# Substitutions in a minibinder against V-type ATP synthase subunit F

The starting design is a 77-residue helical minibinder with no confidently predicted position on its target, subunit F of the V-type ATP synthase from an unclassified Candidatus Bathyarchaeota. All structures and binding outcomes here come from computation, not measurement.

Target sequence: MLKAYVIGNKDLVLSFKLIGIPGLSVSNKEEALIALNRIIETKEAEMIFISEDLSTLIENELDAVRLKNTGFLIVEVPGRSEVKGELPSVQKLIQKILKVRV

Starting binder: MDELFEEFSKVLEEEEPPSEAALLLMDIGFFKIGDKKYAEKALEFLEKAYEKGSEEDKKFIAKIIKNIKRLIEFLEQ

Predicted complex (target, then binder):
Amino acid sequence: MLKAYVIGNKDLVLSFKLIGIPGLSVSNKEEALIALNRIIETKEAEMIFISEDLSTLIENELDAVRLKNTGFLIVEVPGRSEVKGELPSVQKLIQKILKVRV
Amino acid sequence: MDELFEEFSKVLEEEEPPSEAALLLMDIGFFKIGDKKYAEKALEFLEKAYEKGSEEDKKFIAKIIKNIKRLIEFLEQ
């Protein structure tokens, strides 16, 4: 089974956790690089999701990973709205599931 | 589970604004990484959301479609 891991802010990590993908909440370039390097070194996952804002900060490092590591897929995902206070990924998903079944 | 997944995807595509639906459909498409079926179903509804979207919506949704297609290609290796 393909293993996946997400690197992003807290909201992104929570969204992926709901669908069974573990992750590490990071807040800056240094933390993102530490998380990325750990996953590659330990082969903890074959698919790495990373938010677009973080991927921009570590673009060169991601490109190096893509060139050296053919066994990893790096997917850059849109960040959630960072200032809305709305959390459609978790509560909304639950509400939609309940609405469909009720 | 597959029936619930399809029903939820359809409700999202029909009832939510295109960009919001696309974000949630992306989450569903990544469900059970390694099962291409979920990604393919999500792609089906993502394309419908793309067609409904404004130009701004289409730009956002196109990125999500690209991600789902890359997942499918990776799984087919």
């Amino acid at each position: 089974m393909l293993k996946a891991y997400v690197i992003g802010n807290k909201d992104l990590v929570l969204s992926f956790k709901l669908i069974g993908i573990p992750g590490l909440s990071v807040s800056n370039k240094e933390e993102a690089l530490i998380a990325l390097n750990r996953i590659i070194e330990t082969k903890e996952a074959e698919m790495i999701f990373i938010s677009e804002d973080l991927s921009t900060l570590i673009e060169n490092e991601l490109d190096a990973v893509r060139l050296k590591n053919t066994g990893f897929l790096i997917v850059e995902v849109p960040g959630r709205s960072e200032v809305k206070g709305e959390l459609p990924s978790v509560q909304k998903l639950i509400q939609k599931i309940l609405k469909v079944r009720v | 589970m597959d029936e619930l997944f399809e029903e939820f995807s359809k409700v999202l595509e029909e009832e939510e604004p295109p960009s919001e639906a696309a974000l949630l459909l992306m989450d569903i498409g990544f469900f059970k990484i390694g099962d291409k079926k979920y990604a393919e179903k999500a792609l089906e509804f993502l394309e419908k959301a793309y067609e409904k979207g404004s130009e701004e919506d289409k730009k956002f949704i196109a990125k999500i479609i690209k991600n789902i297609k890359r997942l499918i290609e990776f799984l087919e290796q």

Each candidate makes substitutions in the working design, the best binder so far, and is compared with it.

## F8->Y/L12->F

Both binder positions lie in helix 1, with no reliable contacts to assign. Predicted affinity is essentially unchanged. A hydroxyl and an extra ring leave the pose unresolved, and neither is kept.

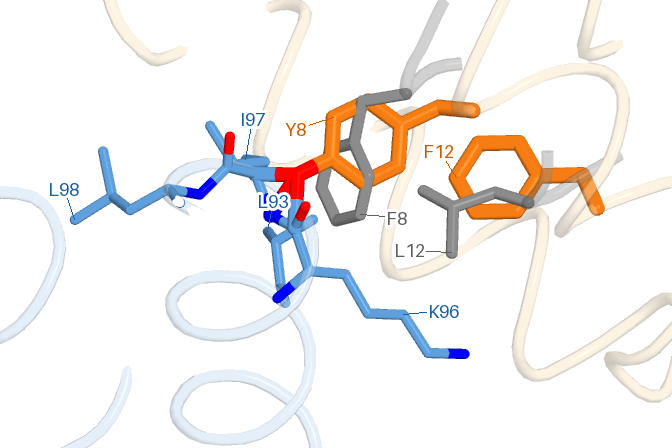
F8->Y/L12->F near target L93, K96, I97 and L98, with the old binder overlaid on the new pose, old side chains in gray, new ones in orange and target residues in blue. These views use one predicted model apiece and draw its polar contacts as dashes; a bond that most other predictions lack is treated as absent in the text.

## E20->F/R70->Q

These substitutions remove charges from binder helices 2 and 4, where contacts are still undefined. Predicted affinity increases, and this becomes the working design.

A pose now emerges, with F20 against target V83, V90 and L93, while Q70 only grazes target L73 and V75. A ring plausibly suits that greasy patch better than a carboxylate, but the two substitutions are not tested separately.

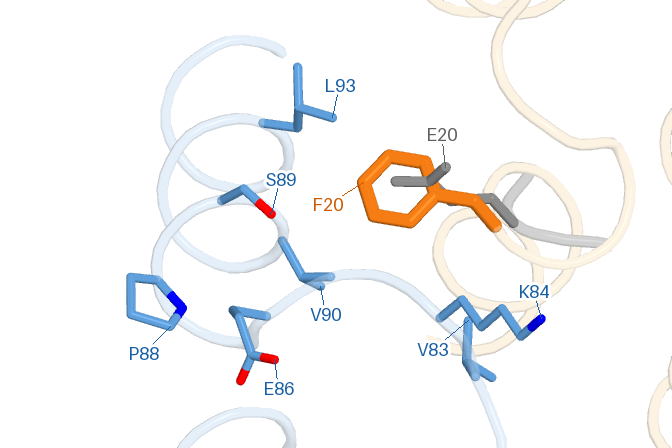
E20->F with target V83, P88, V90 and L93.

## N67->G/Q70->I

In binder helix 4, N67 rests on target V75 and hydrogen-bonds to the backbone of target E76. Q70 makes only its glancing contacts. Predicted affinity decreases sharply, and the pair is dropped.

The pose becomes uncertain again. Glycine cannot make the side-chain hydrogen bond and tends to destabilize helices, though the isoleucine may also be responsible.

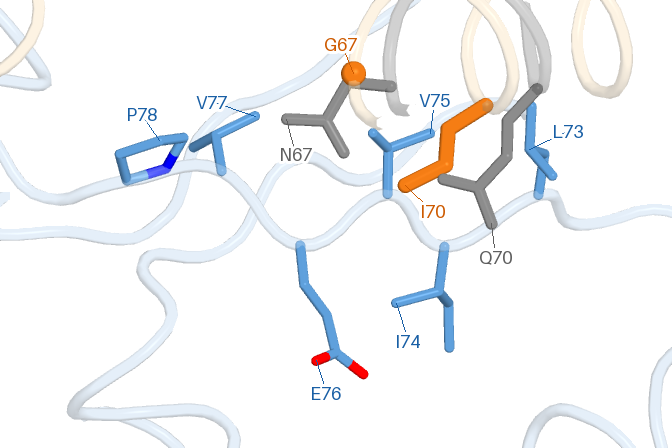
N67->G/Q70->I overlaid on the earlier pose, beside target L73 through P78.

## F31->Y

Binder F31, in the loop after helix 2, touches target L98. There is no real change in predicted affinity, so phenylalanine stays. Y31 contacts target I19 as well as L98, suggesting that the site accommodates a hydroxyl without rewarding it.

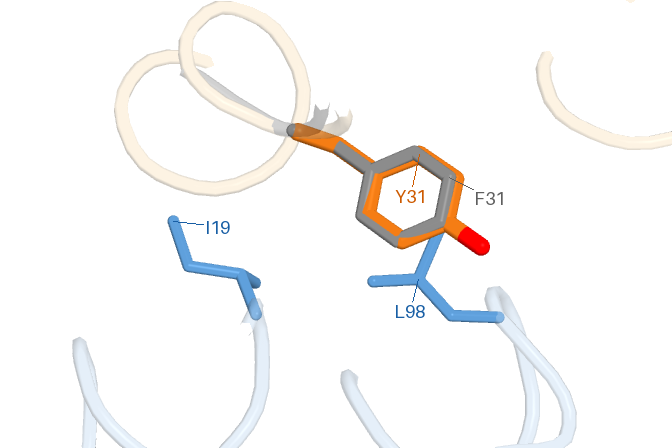
F31->Y with target I19 and L98.

## F60->E

F60 in binder helix 4 lies against target P78, E82 and V83. With glutamate there, predicted affinity decreases and the candidate is set aside.

No dependable pose remains. The likely costs are the loss of a ring covering proline and valine, and a negative charge placed near target E82.

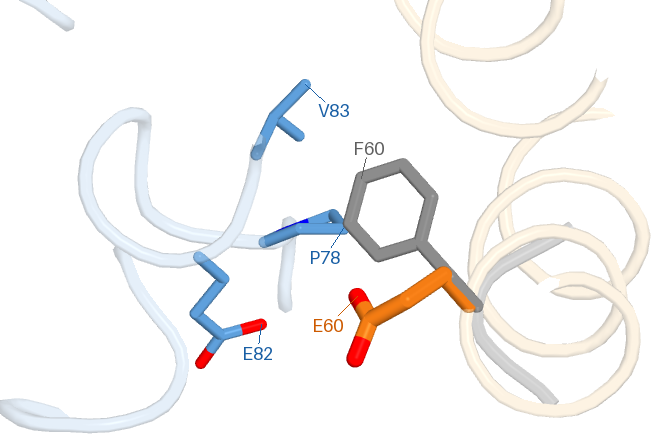
F60->E overlaid on the earlier pose, with target P78, E82 and V83.

## A49->L

A49 sits in binder helix 3 and has no consistent contact with the target. Predicted affinity increases, so leucine is carried forward.

L49 makes no steady contact either, but binder E7 now reaches target I97 and binder I64 reaches target P78. Leucine may improve the binder's internal packing and so position the contacting helices, although the contacts alone cannot establish that.

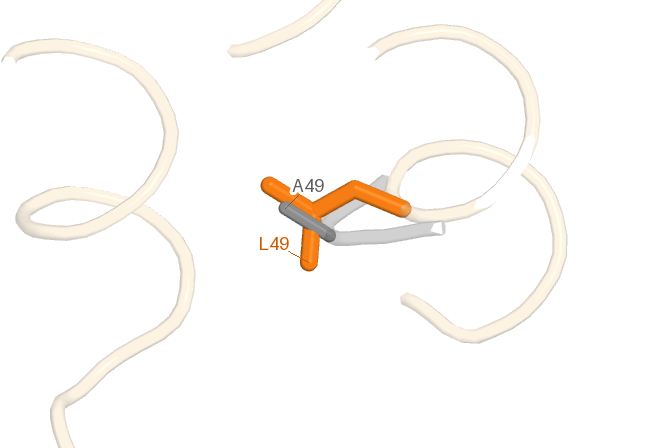
A49->L, with no target residue near enough to show.

## F74->Q

Toward the end of binder helix 4, F74 covers target M47, G71 and L73. The result is a large decrease in predicted affinity, and F74 is retained.

The glutamine variant has no reliable pose. A flexible polar side chain is probably a poor replacement for a broad ring on this largely nonpolar surface.

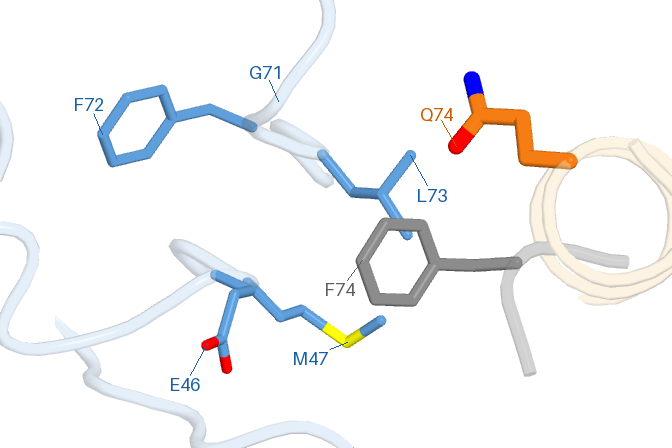
F74->Q with target E46, M47, G71, F72 and L73.

## I28->E/Q70->L

I28 in binder helix 2 contacts target I97, while binder Q70 brushes target L73, I74 and V75. Predicted affinity decreases steeply, and neither substitution survives.

The model no longer places the binder with confidence. A charge against target I97 is a reasonable suspect. However, both candidates with a hydrophobic residue at binder position 70 fare badly, so that change cannot be cleared.

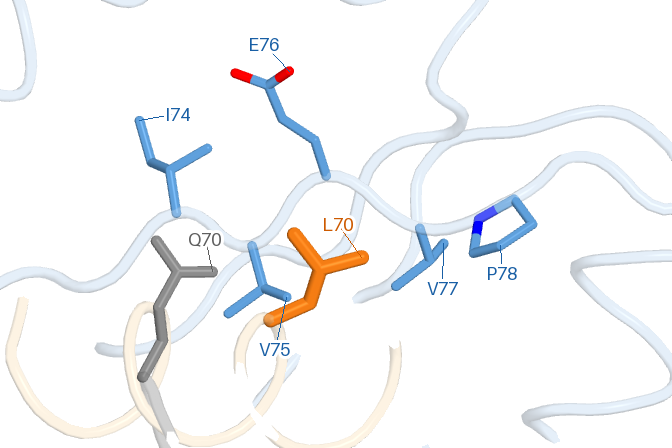
Q70->L overlaid on the earlier pose, beside target I74 through P78.

## F31->Y with L49 in place

In the current working design, binder F31 touches both target I19 and L98. Predicted affinity again holds about level, and the substitution is not adopted. Tyrosine has the same partners, so the shared ring appears to do the work.

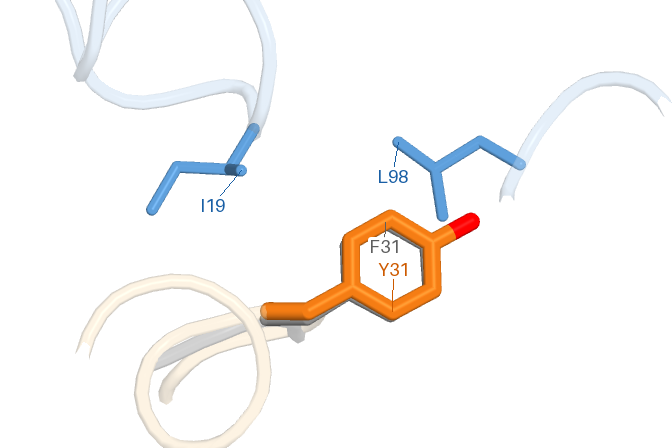
F31->Y in the L49 design, with target I19 and L98.

## L24->F

L24 in binder helix 2 sits against target L93 and I94. Enlarging it decreases predicted affinity, so leucine stays.

F24 keeps both partners and adds target I97, but binder F20 loses target L93 and binder I64 loses target P78. The ring may crowd its neighbor and shift the binder, so a local gain in packing need not help the whole interface.

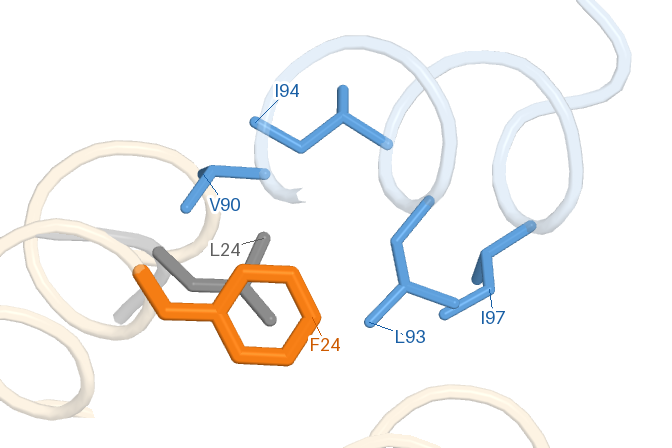
L24->F with target V90, L93, I94 and I97.

## I28->V/F60->V

Binder I28 leans on target I97, and binder F60 now rests on target P78. A large decrease in predicted affinity rules out the pair.

The pose is no longer well defined. Both replacements are hydrophobic but smaller, which suggests that reach matters at one or both sites. Valine is also a relatively poor helix former.

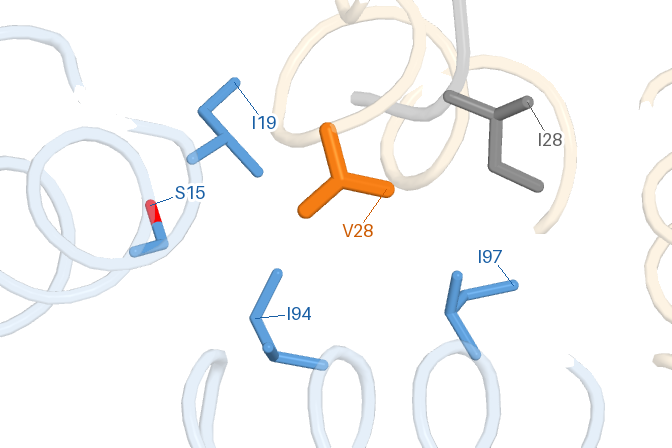
I28->V with target S15, I19, I94 and I97.

## G34->D

G34, in the binder loop after helix 2, only skims target L2. Predicted affinity stays about the same, and the working design keeps glycine. D34 sits more closely against target L2 while binder L23 loses target P78, possibly an even trade.

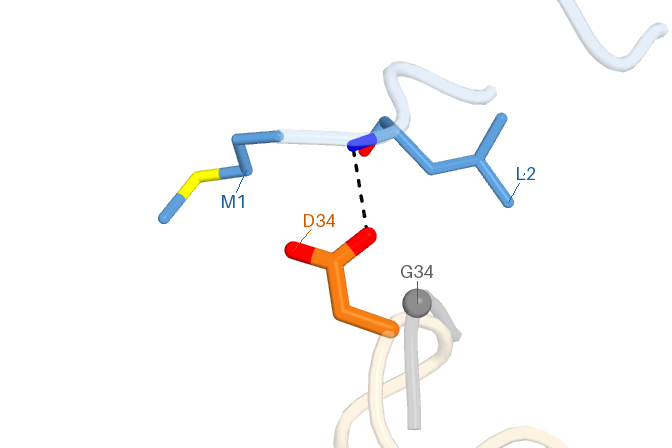
G34->D with target M1 and L2.

## D27->Y

D27 in binder helix 2 forms a salt bridge with target R80 and touches target I94. Predicted affinity increases greatly, and Y27 joins the working design.

The tyrosine spans target S15, F16, I19, V90 and I94. Binder E7, E16 and P17 also pick up target K96, P88 and L87, respectively, while binder L23 loses target P78 and binder L24 loses target I94. Filling this mostly hydrophobic site between target helices seems to be worth much more than the salt bridge.

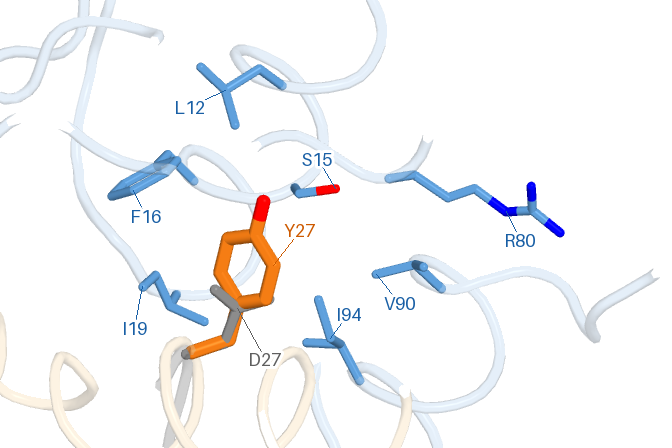
D27->Y with target S15, F16, I19, R80, V90 and I94.

## F30->Y

F30, at the end of binder helix 2, is seated on target F16 and F49. Adding a hydroxyl decreases predicted affinity by a wide margin, and it is not kept.

Y30 trades target F16 for M47 and L73 while still touching F49. Binder K63 gains target P78, but binder L4, E7 and F8 lose their contacts with target L98 and I97. Unlike position 31, this site probably cannot house a hydroxyl without displacing the ring and disturbing helix 1.

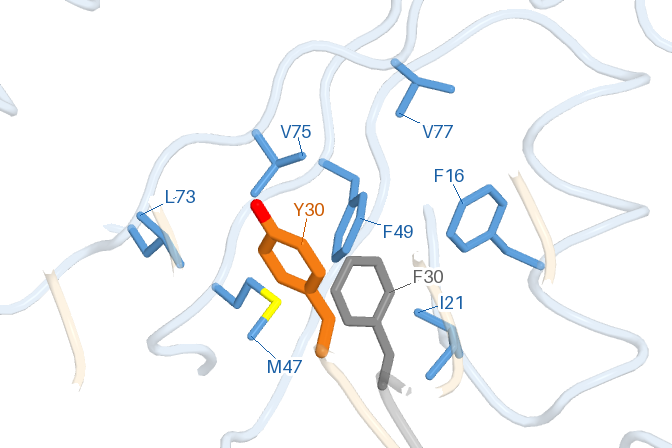
F30->Y with target F16, M47, F49 and L73.

## V11->F/F74->W

V11 in binder helix 1 contacts target L93 and I97, and binder F74 contacts target L2, M47 and L73. Together the substitutions increase predicted affinity, and both are carried forward.

F11 touches only target L93. W74 covers target M47, G71, F72 and L73 and hydrogen-bonds to target E46. Binder I33 gains target K3 and I21, while binder E7 loses target K96. Tryptophan's broad ring and NH donor offer an appealing explanation, but its contribution cannot be separated from that of F11.

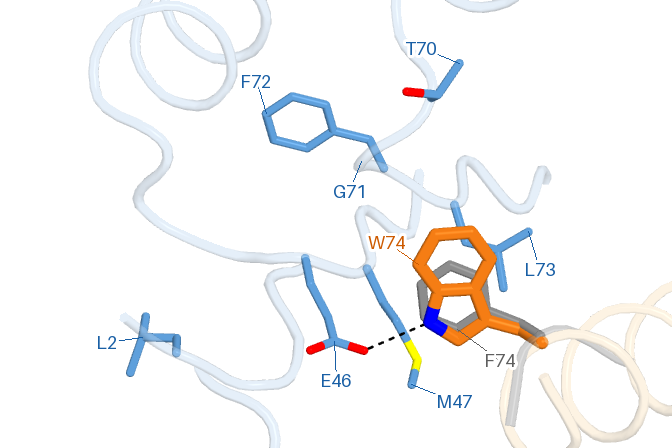
F74->W with target E46, M47, G71, F72 and L73.

## Y27->V

Binder Y27 bridges target S15, F16, I19, V90 and I94. With valine, predicted affinity decreases dramatically, so tyrosine remains.

V27 reaches only target I19 and I94. Some contacts appear elsewhere, including binder F30 with target M47, but binder L4, F8 and S19 lose target L98, I97 and V83. Since both aspartate and valine fall well short of tyrosine, this site likely needs a large side chain to fill it.

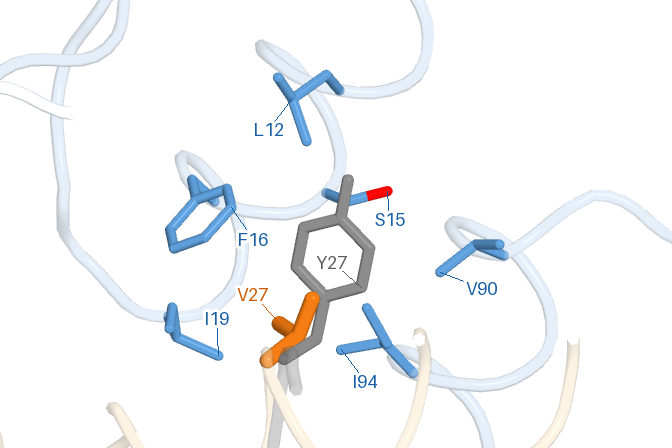
Y27->V with target S15, F16, I19, V90 and I94.

## L24->D/L71->A

Binder L24 touches target L93, and L71 in binder helix 4 touches target M47. The decrease in predicted affinity is large, and both leucines stay.

D24 forms a salt bridge with target R80 and contacts target V90 and L93, while A71 still reaches M47. Binder helix 1 loses its hold on target I97 and L98, despite new contacts with target L93 and L2 elsewhere on the binder. Burying a charge or trimming hydrophobic bulk could each be responsible, and the salt bridge does not make up the loss.

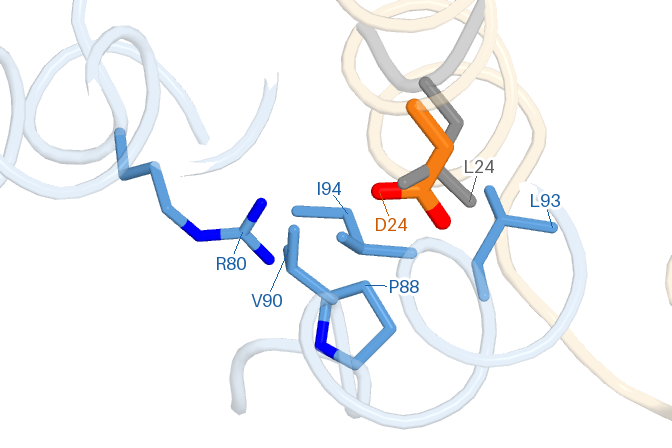
L24->D with target R80, V90, L93 and I94.

## The resulting design

The best design overall carries V11->F/E20->F/D27->Y/A49->L/R70->Q/F74->W. Its predicted affinity is far higher than the starting design's, and its interface is modelled with confidence.

Final binder: MDELFEEFSKFLEEEEPPSFAALLLMYIGFFKIGDKKYAEKALEFLEKLYEKGSEEDKKFIAKIIKNIKQLIEWLEQ

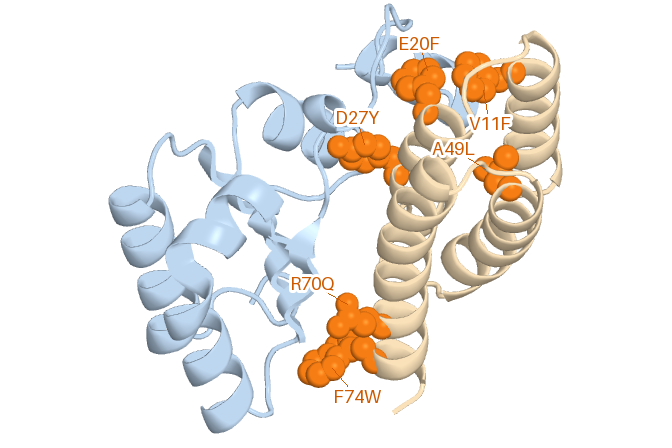
The final complex, with the target in pale blue, the binder in pale orange and side chains that differ from the start as orange spheres.

## What this target wants

The predictions favor broad hydrophobic coverage centered on binder helix 2. Position 27 wants a large aromatic, with tyrosine spanning target F16, I19, V90 and I94. Position 30 favors phenylalanine against target F16 and F49, and position 24 favors leucine against target L93. Binder F20 covers the patch around target V83 and V90, while position 31 accepts phenylalanine or tyrosine. Binder I28 and helix 1 residues L4, F8 and F11 cover the target helix bearing L93, I97 and L98.

Along binder helix 4, the predictions favor rings at position 60, over target P78, and at position 74, over target M47 and L73. The polar contacts in the best model are binder K63 with target E52 and E82, binder N67 with the target E76 backbone, and binder W74 with target E46. Away from the interface, leucine is preferred to alanine at binder position 49.

The predictions argue against a hydroxyl at binder position 30, a ring at 24, a small residue at 27, and polar replacements for the rings at 60 and 74. Changes at 28, 67, 70 and 71 also call for caution, though they are only tested in pairs. Neither salt bridge to target R80 is favored over the design with hydrophobic packing at that position.